A phenylalanine set among aliphatic and charged side chains marks the helical surface addressed here, on a nucleotidyltransferase domain-containing protein from a Patescibacteria bacterium. The starting design was a 65-residue minibinder. Structures and effects on binding were computed rather than measured, each outcome reflecting how a structure prediction model judged the interface.

Target sequence: MSEILTKNQLNKLCKKYHINVIYLFGSRAENKATSQSDYDFAVLLDEKVKEKEYGQYQINIISELLILIKTERIDLIILNNKKNPLLLKYNIIKQGKVLYEKNKDERVYLEVDILRRWFDWQYFEEMWGNIYIKQMAKGKIF

Starting binder sequence: MKRAEFKRTIKEEIEHVRQLKNRRVVYSDDDDDDDDDSSSSSSGSVSAHYQFLLKLLEEKLKELE

A model of the two together, with the target as the first chain:
């Protein structure tokens, strides 16, 4: 129940920067943090925020979080960025804590999409891995 | 309604994963010539993989109630 940010702080931050969802993830969310551990946040920005603006939003949100939490160690992921690795998104929704959500249904839909994509990828990797192991056992790859 | 649409989509995904789980077990048994054809026992790690996804999807569906 120790809150990193108050509900009022979260509401003000999210309205100012058009944030639909905030996650806390990484060592701080997993109770494995040390005093030197980063605060790892992930945010989903509203669709009206354009991709060319993500960098400025990231800088501004980090700056405000540094002040609010009084730390020097914040990393922020913009979930909207298509360059984010799928494994990273999966870890965020599996291990992270939801600190803020504007619309629960839209957050759930986002998470289902990430889960579906991650498990489709894992199935693909297992299929190819099984083929390789099967051929190795038959001596075809030695 | 948008919520109803999300629920329908998740239910369809759950059904799709159930079909994949059943087909995965059949293909795996056929490929390995495994005589112990208890679908849950002989392909336990594959079944556990899809069971975990199904559990997660069902939990997400419950969040939309």
């Amino acid at each position: 129940m120790s809150e990193i940010l108050t509900k009022n702080q979260l509401n003000k931050l999210c309205k100012k920067y058009h944030i639909n969802v905030i996650y806390l993830f990484g060592s701080r969310a997993e109770n494995k943090a040390t005093s030197q551990s980063d605060y790892d946040f992930a945010v989903l920005l509203d669709e009206k925020v354009k991709e060319k603006e993500y960098g400025q939003y990231q800088i501004n949100i980090i700056s405000e979080l540094l002040i609010l939490i009084k730390t020097e160690r914040i990393d922020l992921i913009i979930l909207n960025n298509k360059k984010n690795p799928l494994l990273l998104k999966y870890n965020i929704i599996k291990q992270g804590k939801v600190l803020y959500e504007k619309n629960k249904d839209e957050r759930v839909y986002l998470e289902v999409d990430i889960l579906r994509r991650w498990f489709d990828w894992q199935y693909f990797e297992e299929m190819w891995g099984n083929i390789y192991i099967k051929q190795m056992a038959k001596g075809k790859i030695f | 309604m948008k919520r109803a649409e999300f629920k329908r989509t998740i239910k369809e995904e759950i059904e799709h994963v159930r079909q994949l789980k059943n087909r995965r077990v059949v293909y795996s048994d056929d490929d390995d010539d495994d005589d112990d054809d208890s679908s849950s026992s002989s392909s336990g790690s594959v079944s556990a993989h899809y069971q975990f996804l199904l559990k997660l999807l069902e939990e997400k569906l419950k969040e939309l109630e």

Helix 3 of the binder lay across that phenylalanine, target F119, and reached target V108, V112 and L115, while helix 1 met target D105, Y109, V112 and R116. Each variant was made from, and compared with, the current lead, initially the starting design.

The first variant combined Y50->K, L57->F and E63->F in helix 3, and predicted binding was weaker. The original residues had supplied contacts with target Y123 and V112 and a salt bridge to target R107, respectively. The variant could not be placed reliably, so its contacts were unknown.

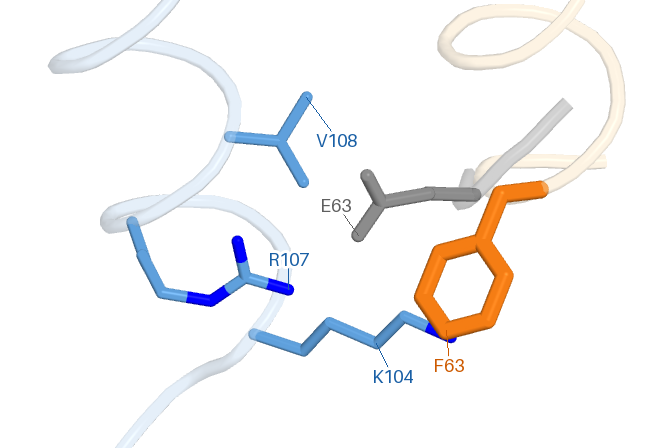
E63->F overlaid on the earlier pose near target K104, R107 and V108, with the old side chain gray, the new one orange and target residues blue. Here and below, any dashes link polar atoms that lie close in one sampled model; the text follows the consensus of the predictions, so the two can differ.

F52->V, L56->M and L64->F, also in helix 3, were disfavored by the calculation. Binder F52 had rested against target K94 and F119, L56 against target L115 and F119, and L64 against target D105 and V108. Reshaping all three may have spoiled the fit, but no dependable complex emerged.

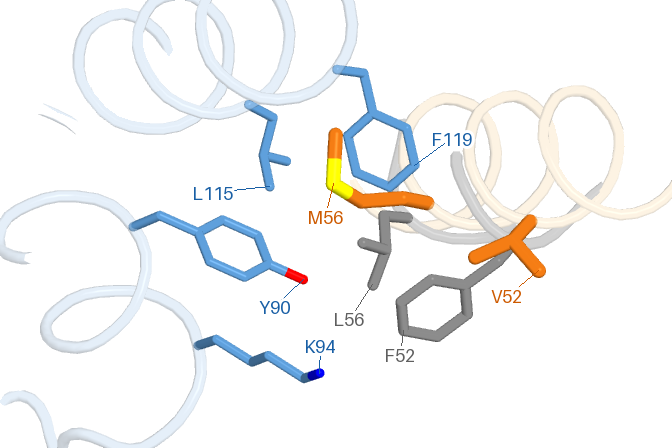
L56->M and F52->V overlaid on the earlier pose, with target Y90, K94, L115 and F119.

With D30->G in the loop and V46->M and F52->E in helix 3, predicted binding was much stronger. Glutamate replaced the ring's packing on target K94 and F119 with a salt bridge to K94, plausibly a better match for a lysine. M46 reached target Y123 and E126, where valine had made no steady contact, while position 30 stayed free. The binder also shifted, so credit could not be apportioned. This variant became the current lead.

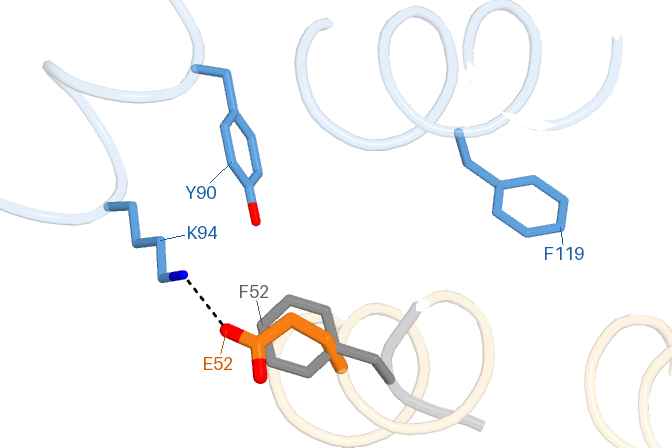
F52->E beside target Y90, K94 and F119.

Predicted binding was much weaker after I10->Y in helix 1, R24->W in the loop and K60->N in helix 3. Binder I10 and R24 had only grazed the target, whereas K60 had lain along target V108, V112 and L115 and paired with E111. Asparagine, short and neutral, probably could not fill both roles, although the model found no trustworthy arrangement to confirm this.

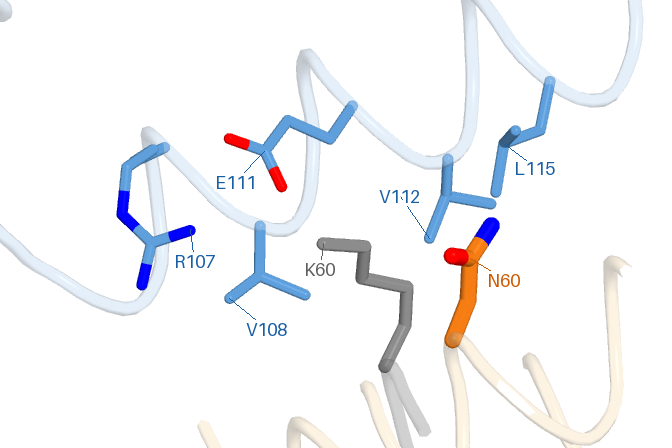
K60->N overlaid on the earlier pose, with target R107, V108, E111, V112 and L115.

The calculation strongly disfavored D31->Q in the loop together with M46->Y in helix 3. Position 31 lost a marginal contact with target K134, and tyrosine kept target Y123 but lost E126. Flexible methionine may have suited this edge better than a rigid ring, though these modest changes hardly explained so large a decline.

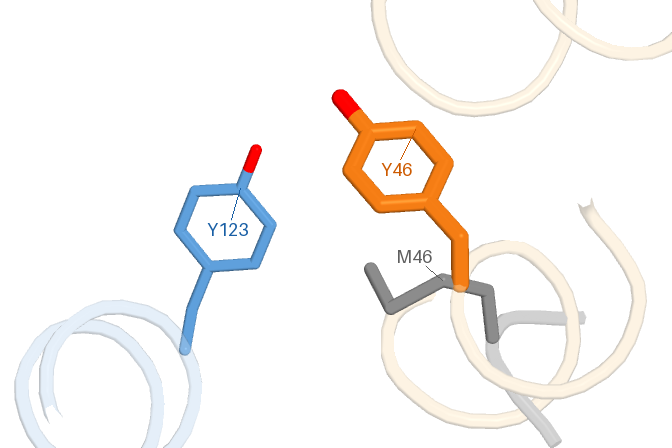
M46->Y near target Y123, with the old binder overlaid on the new pose.

D32->L in the loop and L56->R in helix 3 made predicted binding much weaker. Position 32 had no steady partner in either form. R56 retained leucine's contact with target L115 but brought a positive charge close to target K94, and the salt bridge from binder E52 to that lysine disappeared. Repulsion was a likely cause.

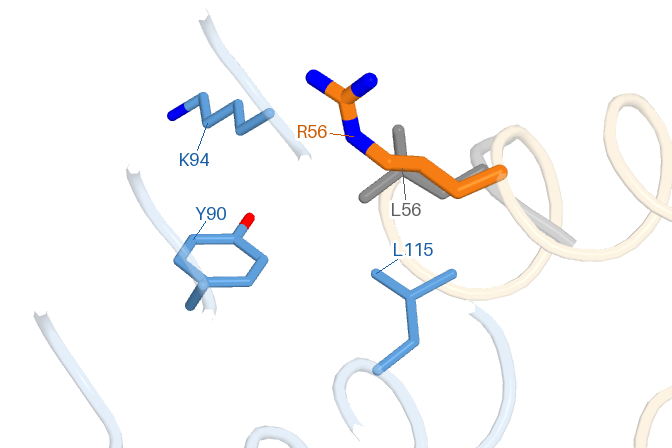
L56->R among target Y90, K94 and L115.

A variant carrying L20->D in helix 1 with Y50->H and E63->K in helix 3 was strongly disfavored by the calculation. Binder L20 and Y50 had made little or no contact, but E63 had bridged to target R107 and hydrogen-bonded to the backbone of target K104. Reversing its charge could have turned attraction into repulsion, though the complex was too uncertain to show it.

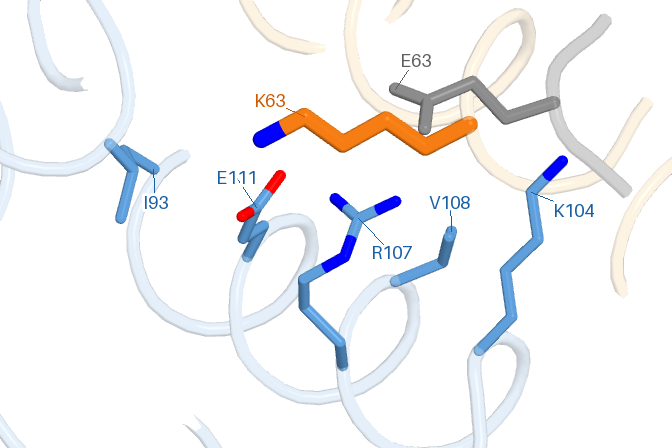
E63->K overlaid on the earlier pose, with target I93, K104, R107, V108 and E111.

L53->I and K60->R, both in helix 3, gave stronger predicted binding. Isoleucine kept target F119 and added Y90. Arginine gave up target L115 but preserved the packing on V108 and V112 and the salt bridge to E111, and it added a hydrogen bond to the backbone of target I93. Its longer reach and extra donors may have helped, although neither substitution was tested alone. Both entered the current lead.

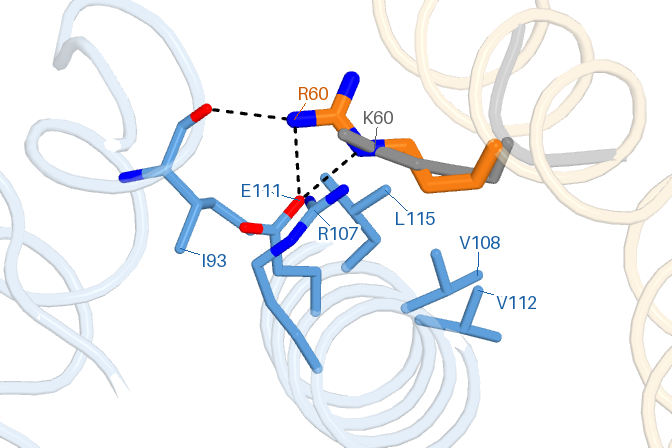
K60->R with target I93, R107, V108, E111, V112 and L115.

Predicted binding was essentially unchanged by H49->F and L56->V in helix 3. Histidine had only brushed target Q122, whereas phenylalanine packed against Q122 and F119. The smaller valine held target L115 but lost Y90 and K94. A gain may have offset a loss, and the current lead was kept.

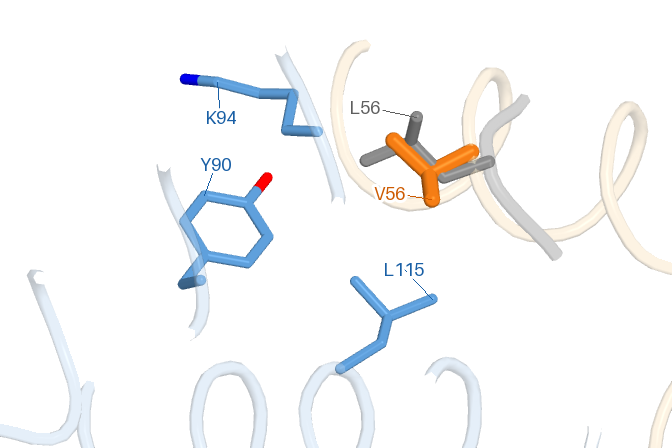
L56->V with target Y90, K94 and L115.

D37->T in the loop, with L56->F and L64->A in helix 3, left predicted binding much weaker. Binder D37 had no steady contact, L56 had fitted among target Y90, K94 and L115, and L64 had covered target D105 and V108. A ring might have crowded the first site while alanine underfilled the second, but no reliable placement was obtained.

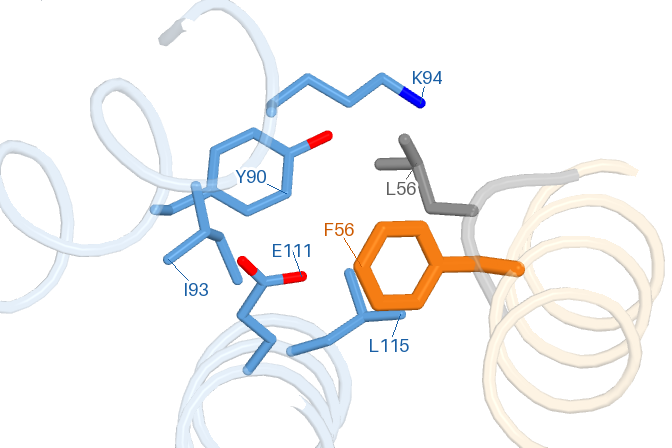
L56->F overlaid on the earlier pose, with target Y90, I93, K94, E111 and L115.

The calculation favored F6->L and K21->A in helix 1 combined with D33->P in the loop. Leucine kept phenylalanine's contacts with target D105 and Y109 and added V108, suggesting a closer fit. Positions 21 and 33 had no steady contacts before or after, though they could have acted through the binder's conformation. Elsewhere, binder H16 gained target F119, and binder I53 exchanged target Y90 for W118. This became the current lead.

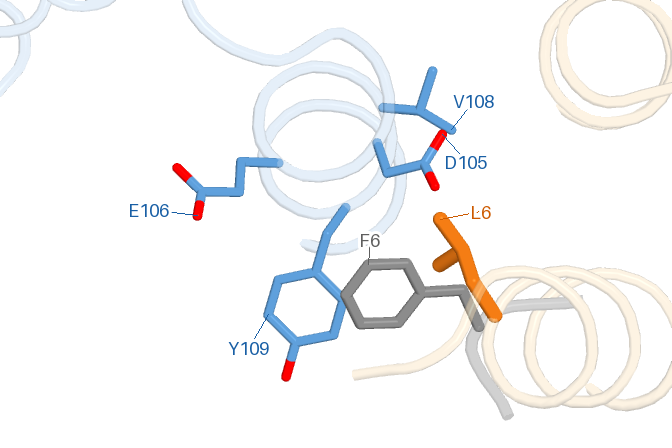
F6->L with target D105, E106, V108 and Y109.

V26->A in the loop and S42->H in helix 2 made no appreciable difference to predicted binding and were not retained. Neither position engaged the target in either form. The loss of contacts from binder R23 to target Y123 and from binder M46 to target E126 was apparently tolerated.

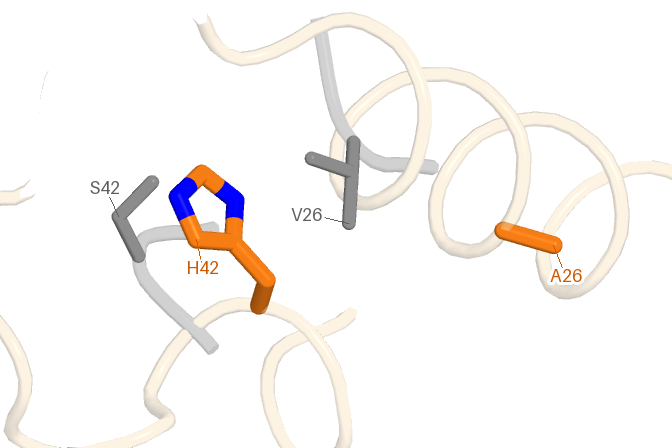
V26->A and S42->H, with the old binder overlaid on the new pose and no target residue close enough to draw.

When S42->H was combined with L20->G in helix 1 and S28->L in the loop, predicted binding again stayed about level. Glycine reduced leucine's packing on target F119 and Y123 to a glancing touch, position 28 lost its faint contact with target K134, and H42 stayed free. Binder L20 thus seemed dispensable, but the current lead stood.

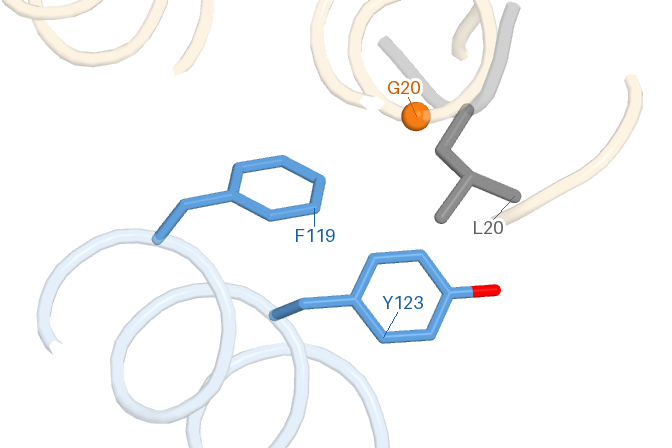
L20->G beside target F119 and Y123.

V17->I in helix 1, with S28->L and G30->A in the loop, was neither favored nor disfavored, and was set aside. Isoleucine met target F119 as valine had, consistent with a conservative exchange. L28 skimmed target N130 as well as the K134 that serine had brushed, and position 30 still had no steady partner.

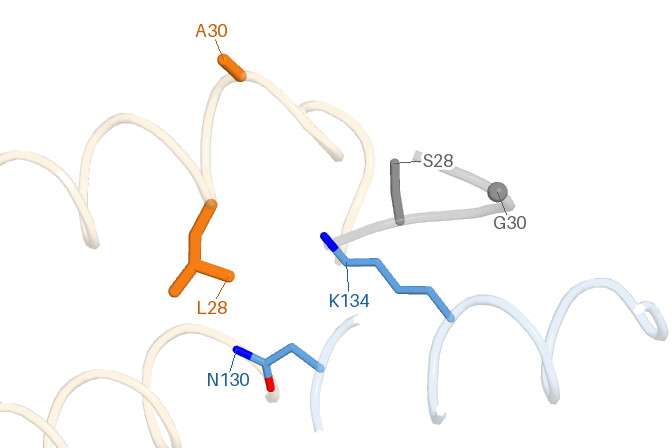
S28->L and G30->A near target N130 and K134, with the old binder overlaid on the new pose.

Predicted binding was weaker with E13->Y and V17->W in helix 1 and Y27->E in the loop. Y13 added target V112 to its contact with R116, and W17 added target R116 to F119, but E27 lost tyrosine's packing on target M127. Binder H16 and L20 also lost target F119. The larger rings may have displaced their neighbors, and removing an acid beside R116 may have added to the cost.

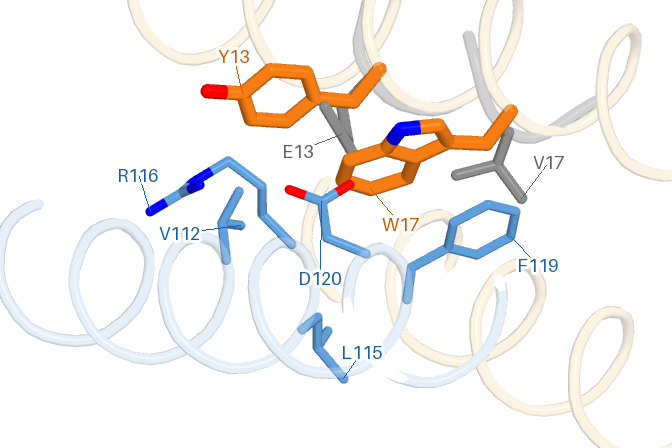
E13->Y and V17->W with target V112, L115, R116, F119 and D120.

G30->P in the loop, with E52->F and E63->R in helix 3, was strongly disfavored by the calculation. Binder G30 had no steady contact, but E52 had bonded to target Y90 and K94, and E63 to target R107. Removing both salt bridges was a plausible cause, although the model could not position this variant with confidence.

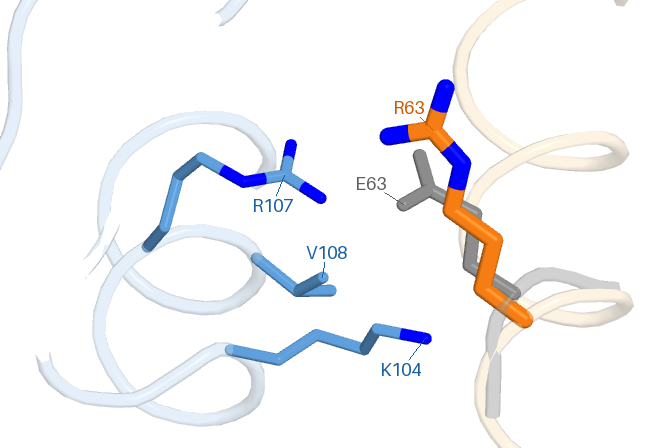
E63->R overlaid on the earlier pose, with target K104, R107 and V108.

The best design overall was therefore the eleventh variant, carrying F6->L, K21->A, D30->G, D33->P, V46->M, F52->E, L53->I and K60->R. Its interface was modelled confidently, and its predicted binding was much stronger than that of the starting design.

Final binder sequence: MKRAELKRTIKEEIEHVRQLANRRVVYSDGDDPDDDDSSSSSSGSMSAHYQEILKLLEERLKELE

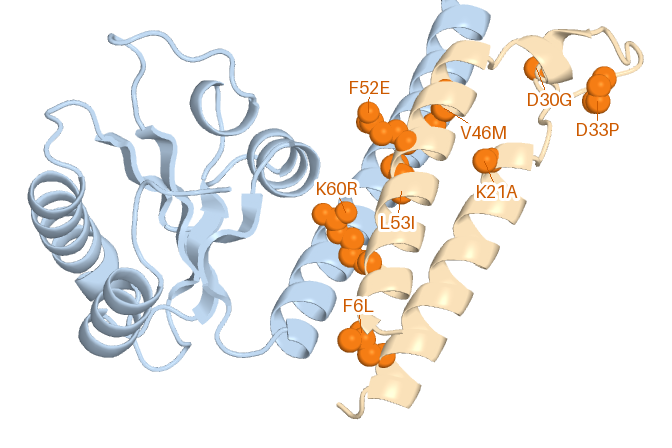
The whole final complex, with the target pale blue, the binder pale orange and side chains that differ from the start as orange spheres.

Because substitutions were always combined, the preferences of single positions remained inferences. The predictions favored medium-sized aliphatic side chains along the target's nonpolar strip: binder L6 and L64 at target V108, I10 and L57 at V112, L56 at L115, and V17 and I53 at F119, with flexible M46 at the edge near target E126. Around this strip they favored complementary charges, with binder E52 facing target K94, R60 facing E111 and E63 facing R107. Disfavored combinations included those with a positive charge at 56 or 63, a short neutral residue at 60, or new aromatic rings at 10, 13, 17, 46, 56, 57, 63 or 64. Binder positions 20, 26, 28 and 42 accepted some changes without predicted benefit, suggesting that the interface depended chiefly on close aliphatic packing and matched charges along helix 3, supported by helix 1.